The target is an Immunity protein 30 domain-containing protein from Gammaproteobacteria, possibly just one domain of it.

Target sequence: MSLISELKKYSKLKSEADMKCFSDIVRKMAASKNNRYISVILLYLDDESEHIDLMNVLIGMAESFNSVDYVQCVLDNIEALNKFAPDWLEHITYRITNSEDYSNTYKALLKTHPNSDAIRRFLINFSKANPEKNTVIKSIVEDDNLRSLCRRPHL

The site is largely helical. Target P86, D87, E90 and Y94 form one side, and N125, K128 and A129 lead into a loop, N130, P131 and E132, with N134 and K138 beyond it.

The binder is a 121-residue nanobody, numbered sequentially along the chain.

Starting sequence: QVQLQESGGGLVQPGGSLRLSCAASGRTDGVYSTSWFRQAPGKEREFVAVAKWVGGRTFYADSVQGRFTVSRDDAKNTVYLQMNSLKPEDTAVYYCAIVIRIGANNYEQYWGQGTQVTVSA

Predicted complex (target, then binder):
């Protein structure tokens, strides 16, 4: 049975034993270093879940991958996460903005992302929700850097 | 609409303490976060502290970490900033801000008028 199929078997989280099995499989996925598991892990985030500790395990395991691969998967899944786990997406985006490495990676990957318009729209709303992040988000979206706002006239 | 009233500012000596309050009135259902910013003369407004509704998380600017504590009283719709071990560098107008969630990915910000904190010998 694949790790993906095995994870699904315990995903209803009906008991503490199910939760332990689910968590152990997620840890195995992360330990394998197979990037296909990043999106699998992220898409089990669930705003309706009462199992906050398990949601934090999902985030921690996704973050254990190489930063470029992790951030790429966050961007690739922005619309699905925003639809099914908007509060957890907000949380992981906040964590990304707390890290210079993640923020720079996010900026670089956004520039050429096929869904960049939707990601930028998400970030505008994120800034409304998190005014303390306005400066870092402005830098990520390259919304007229402060340099551009101070454009020198022709001399 | 939402209205915010800050209070508790004043003059204090270095090493002293103050507690700021931010009372929210009006339409306050759906509060997503409450935060404190400050602005010293000639400087840009800077983040101080935030309390997030989701996950009960709090975050602090590095310059105040370990000295300031944000807390809230949901029954009074009031947020507090406890400021200990105050330094002259903490002198500023302190603003509270509330973010209200009005829908999925839809937020409104409200800001207070500020309260002056002066730390001087």
């Amino acid at each position: 049975m694949s790790l993906i199929s095995e994870l699904k078997k315990y995903s209803k989280l009906k008991s503490e034993a199910d939760m332990k099995c689910f968590s152990d499989i997620v840890r195995k996925m992360a330990a394998s270093k197979n990037n296909r598991y990043i999106s699998v892990i992220l898409l089990y985030l669930d705003d309706e879940s009462e199992h906050i500790d398990l949601m934090n395990v999902l985030i921690g395991m996704a973050e254990s991958f190489n930063s470029v691969d992790y951030v790429q998967c966050v961007l690739d899944n922005i619309e699905a996460l925003n639809k099914f786990a908007p509060d957890w997406l907000e949380h992981i985006t906040y964590r990304i903005t707390n890290s210079e490495d993640y923020s720079n990676t996010y900026k670089a990957l956004l520039k050429t992302h096929p869904n960049s318009d939707a990601i930028r729209r998400f970030l505008i709303n994120f800034s409304k929700a998190n005014p303390e992040k306005n400066t870092v988000i402005k830098s990520i979206v390259e919304d007229d850097n402060l340099r551009s706002l101070c454009r020198r006239p022709h001399l | 609409q939402v209205q915010l009233q800050e209070s508790g500012g004043g003059l204090v000596q270095p090493g002293g303490s103050l507690r700021l309050s931010c009372a929210a009135s009006g339409r306050t259902d759906g509060v997503y976060s409450t935060s404190w910013f400050r602005q010293a003369p000639g400087k840009e407004r800077e983040f101080v502290a935030v309390a997030k509704w989701v996950g009960g998380r709090t975050f602090y600017a590095d310059s105040v970490q370990g000295r300031f504590t944000v807390s809230r009283d949901d029954a009074k719709n009031t947020v507090y900033l406890q400021m200990n071990s105050l330094k002259p560098e903490d002198t500023a107008v302190y603003y509270c801000a509330i973010v209200i969630r009005i829908g999925a990915n839809n937020y409104e910000q409200y800001w207070g008028q500020g309260t002056q904190v002066t730390v001087s010998a």

All structures and outcomes here are computed, so any verdict on binding is a prediction drawn from a modelled interface. Mutations are always in the binder, and each mutant is made from the running best and compared with it.

The first mutant, Y32F with R57Y, is a poorer predicted binder than the start. In CDR1, F32 still lies against target A129 but lacks the hydroxyl that hydrogen-bonded to E90. In CDR2, Y57 trades the arginine's bond to target H91 for one to N98 and contact with Y94. Either exchange could be responsible.

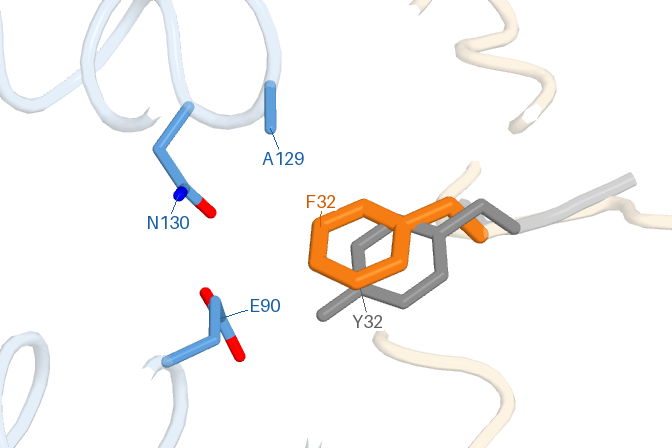
Y32F beside target E90, A129 and N130, with the old side chain gray, the new one orange and target residues blue. Dashes in these pictures mark polar contacts in a single prediction; the discussion ignores those that don't recur across predictions.

V99T with A104I, both in CDR3, gives a better predicted binder. V99 rested on target A129 and P131, whereas the similarly sized threonine lies against K128 and hydrogen-bonds to its backbone. I104 reaches target P86, a nonpolar partner the alanine never steadily touched. The pose shifts, bringing binder S35, F47 and V50 onto P131 and taking F59 off Y94. Both mutations look useful, though neither is tested alone, and both enter the running best.

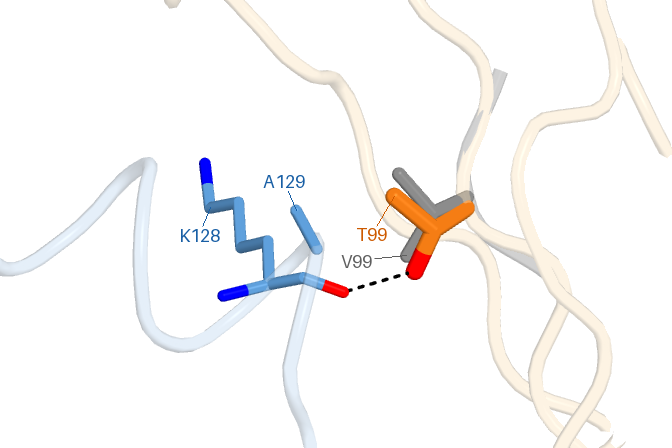
V99T with target K128 and A129, the old binder laid onto the new pose.

Y32I with Y107T leaves predicted binding about the same, and the running best stays. I32 only grazes target D87 and E90. In CDR3, T107 keeps the backbone bond to target N125 and adds a side-chain bond, but loses K128. In the shifted pose, binder S35, F47 and V50 leave P131 while K52 forms a salt bridge with E90, so gains may offset losses.

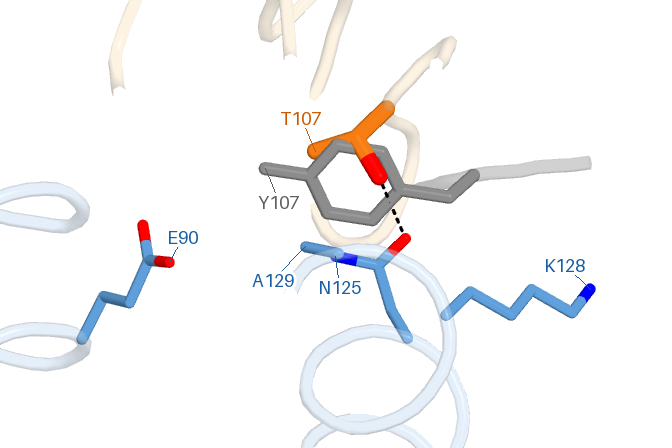
Y107T with target E90, N125, K128 and A129.

The mutant carrying Y32H and N105G is a far poorer predicted binder. H32 preserves the tyrosine's contacts with target E90 and A129. In CDR3, glycine gives up the asparagine's hold on target N82 and F122 and merely brushes N125 and K128. The pose moves and binder S35, F37 and F47 all come off P131, which may matter more than either local change.

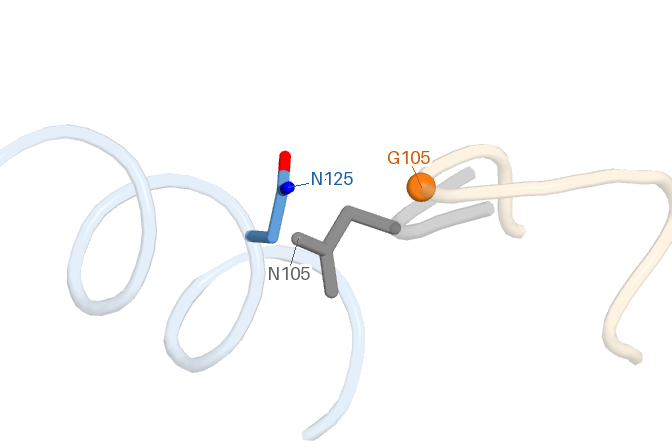
N105G near target N125, the old binder laid onto the new pose.

Combining N105P with Y107G makes a much poorer predicted binder, with no reliable placement on the target. The side chains that met target N82 and F122 and covered N125, K128 and A129 are both gone. Proline also restricts the backbone while glycine loosens it, so CDR3 may lose its shape.

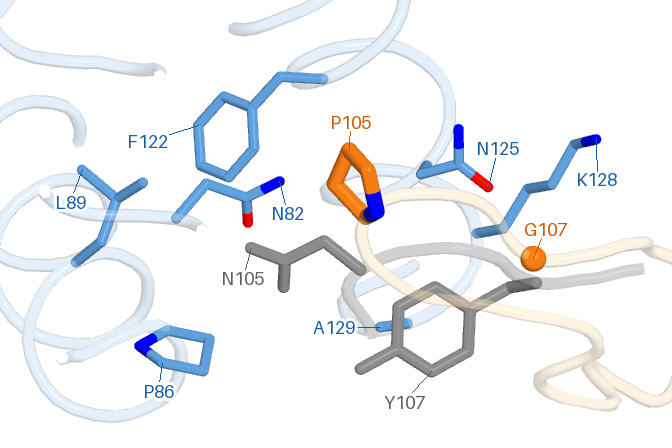
N105P and Y107G laid onto the earlier design's pose, with target residues including N82, F122, N125 and K128.

S33A, alone in CDR1, is a better predicted binder and becomes the running best. The serine only skimmed target K128, A129 and P131, and the alanine makes no steady contact. Binder V50 regains target E132, while N105 loses F122 and Y107 loses its backbone bond to K128. These contacts do not explain the gain, though shedding a poorly satisfied hydroxyl might.

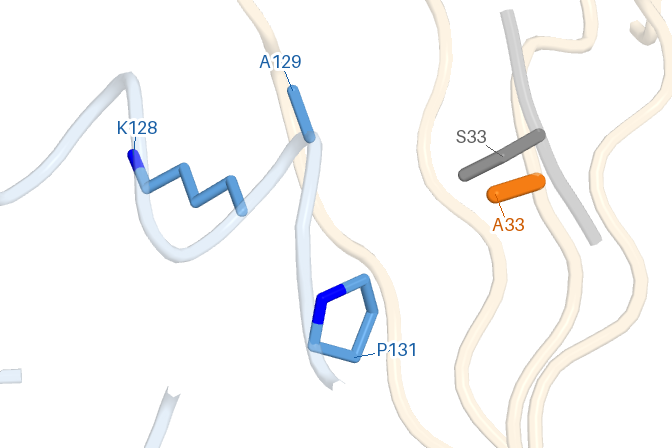
S33A with target K128, A129 and P131.

Next, Y32L with S35R is a far poorer predicted binder. L32 loses target A129 and scarcely reaches D87. Where the serine simply touched P131, R35 also bonds to N130 and the A129 backbone and forms a salt bridge with E132. That looks attractive, but the pose shifts, binder F37 leaves P131 and N134, and the salt bridge from binder E44 to target K138 breaks. The arginine may be too bulky here.

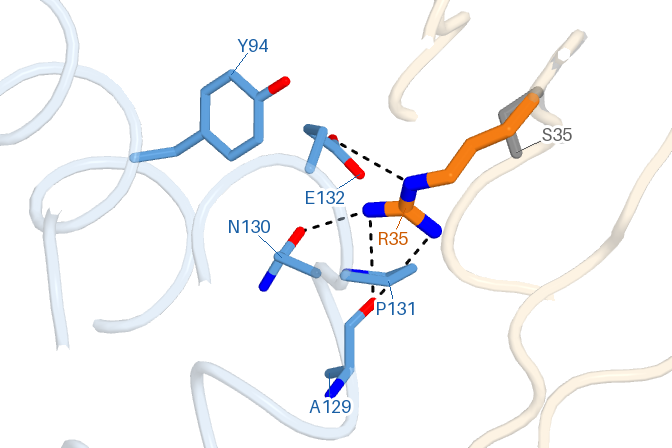
S35R with target A129, N130, P131 and E132, the old binder laid onto the new pose.

Y32K paired with N105T yields a poorer predicted binder. K32 keeps target A129 and adds a salt bridge to E90, while T105 touches N82 and P86 but drops the hydrogen bond to N82. Binder S35 loses P131 and F37 loses N134. The new charge pair does not appear to cover these losses.

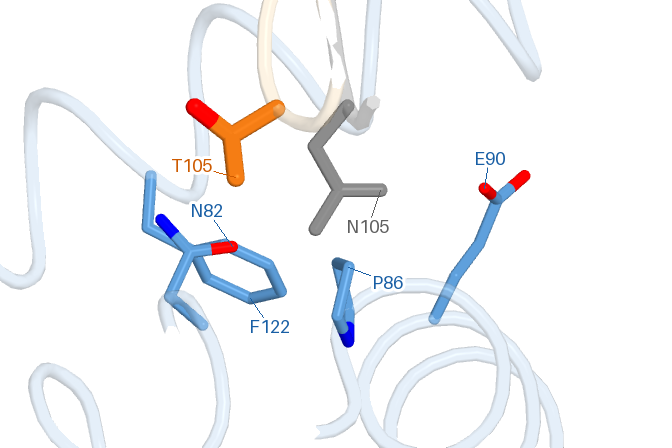
N105T with target N82, P86, E90 and F122.

Y107L by itself is a much poorer predicted binder. Leucine still meets target K128 and A129, but it leaves N125, and its backbone bond switches from N125 to K128. Nearby, binder I104 loses P86 and N105 loses its bond to N82. The broad ring probably helps seat CDR3 in a way that a branched aliphatic side chain cannot.

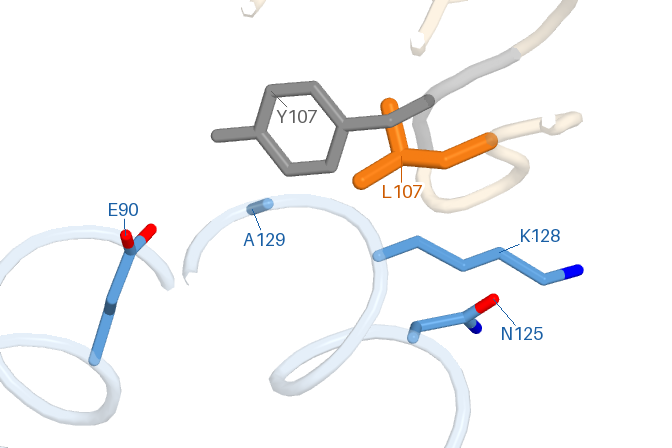
Y107L with target E90, N125, K128 and A129.

Another single mutant, N105D, is a far poorer predicted binder, and its position on the target becomes uncertain. Aspartate has nearly the shape of the asparagine that bonded to target N82, but its side chain cannot donate a hydrogen bond. It also brings negative charge toward the acidic D87 and E90, a plausible source of repulsion.

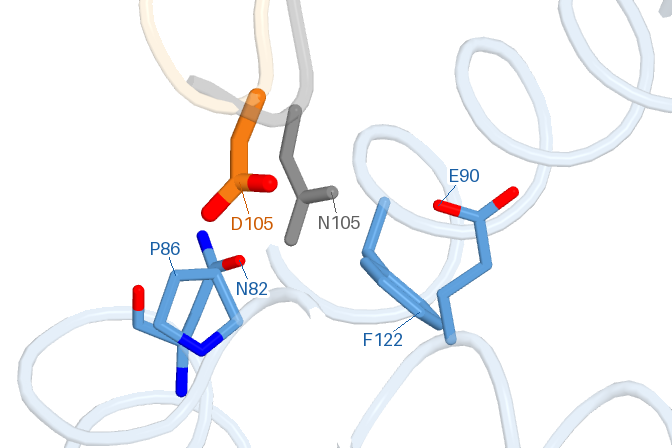
N105D laid onto the earlier design's pose, with target N82, P86, E90 and F122.

With V50Y and N106P, the nanobody is a far poorer predicted binder and finds no dependable pose. V50, in CDR2, sat against target P131 and E132, where a tyrosine may not fit. N106 hardly touched target N125, but proline could distort CDR3. The two effects cannot be separated.

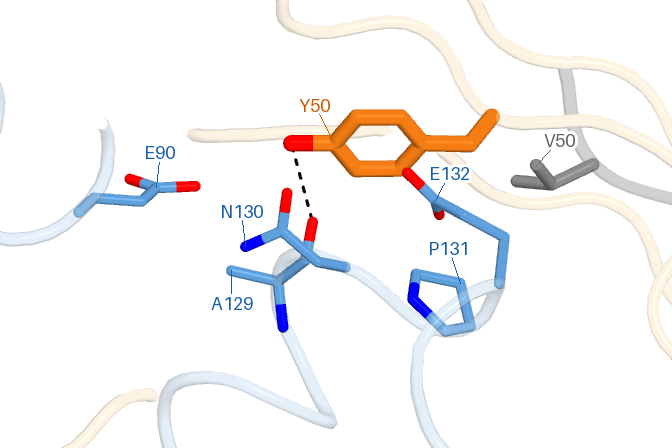
V50Y with target A129, N130, P131 and E132.

F59D with Y107S is a much poorer predicted binder. F59, in CDR2, lay against target E132; the aspartate gains a hydrogen bond to Y94 but puts a like charge beside that glutamate. S107 retains only the backbone bond to N125, losing the ring's contact with N125, K128 and A129. Both changes look costly, despite a new salt bridge from binder R101 to target E90.

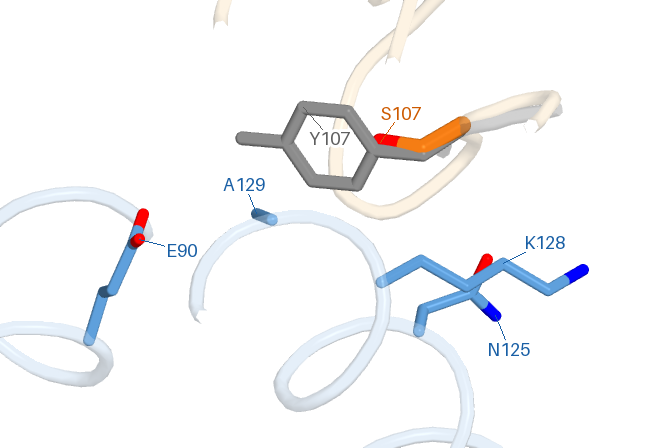
Y107S with target E90, N125, K128 and A129.

G55N with N105G gives a better predicted binder, and both join the running best. Position 55, in CDR2, has no steady target contact before or after. G105 gives up target N82 for a backbone bond to N125, and binder Y107 gains a hydrogen bond to E90 while its ring leaves N125. Glycine may let the loop settle differently. The same mutation accompanied a large drop with Y32H, before S33A was present, so its effect may depend on context, and a contribution from N55 cannot be excluded.

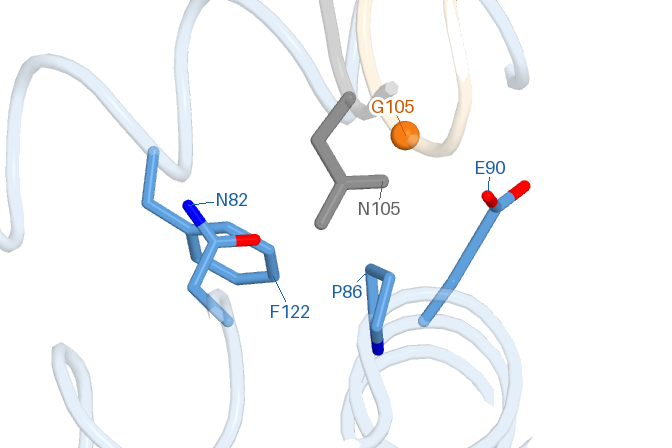
N105G with target N82, P86, E90 and F122.

V50K together with Y107Q is a far poorer predicted binder, for which no convincing complex emerges. Lysine might pair with target E132, but it replaces a compact nonpolar contact with P131. Glutamine removes the ring that covered K128 and A129 and the hydroxyl that bonded to E90.

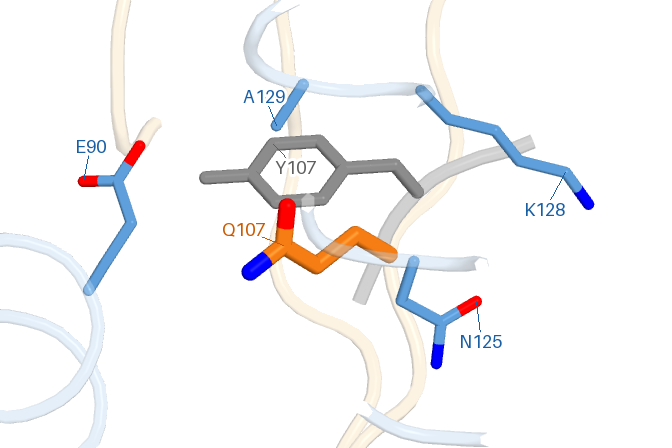
Y107Q with target E90, N125, K128 and A129.

G103S is neither a better nor a poorer predicted binder, and it is not kept. Neither glycine nor serine at this CDR3 position steadily touches the target, which fits the lack of change.

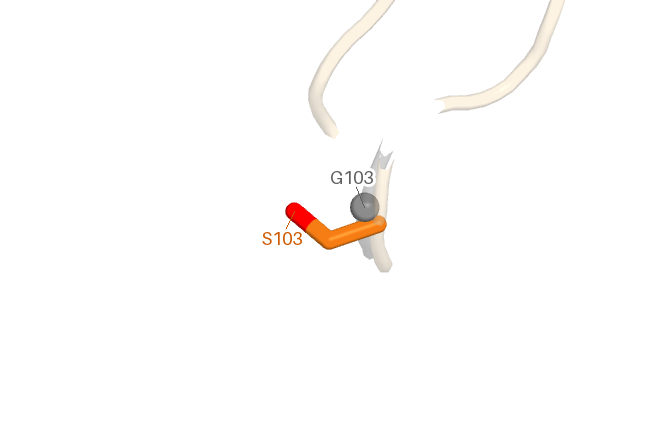
G103S, with no target residue close enough to be drawn.

The best design overall carries S33A, G55N, V99T, A104I and N105G. It is a far better predicted binder than the start, and its interface is modelled with confidence.

Final sequence: QVQLQESGGGLVQPGGSLRLSCAASGRTDGVYATSWFRQAPGKEREFVAVAKWVNGRTFYADSVQGRFTVSRDDAKNTVYLQMNSLKPEDTAVYYCAITIRIGIGNYEQYWGQGTQVTVSA

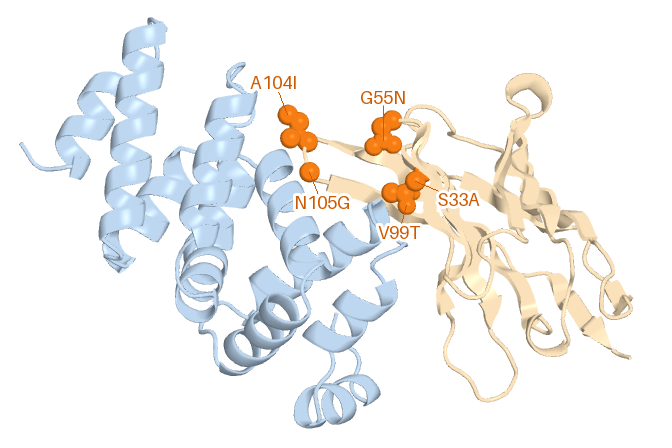
The final complex, target pale blue and binder pale orange, with side chains that differ from the start as orange spheres.

The predictions favor a binder that surrounds target P131 with small and nonpolar side chains, here S35, F37, F47 and V50, with F59 against E132. Around that patch, opposite charges pair up: binder K52 with target E132, R101 with D87 and E44 with K138, although none of these is mutated. In CDR3, the preferred set is threonine at 99 for the K128 backbone, isoleucine at 104 for P86, glycine at 105 bonding to N125, and tyrosine at 107 covering K128 and A129 while reaching E90. In CDR1, alanine beats serine at 33, and no mutant replacing Y32, which rests on A129, improves the prediction.

The models argue most directly against leucine at 107 and aspartate at 105. Paired mutations also warn against long or bulky side chains at 35 and 50, an acid at 59 beside target E132, and proline at 105 or 106. An extra salt bridge is not enough to improve predicted binding when the fit around P131 or along the K128 helix is lost.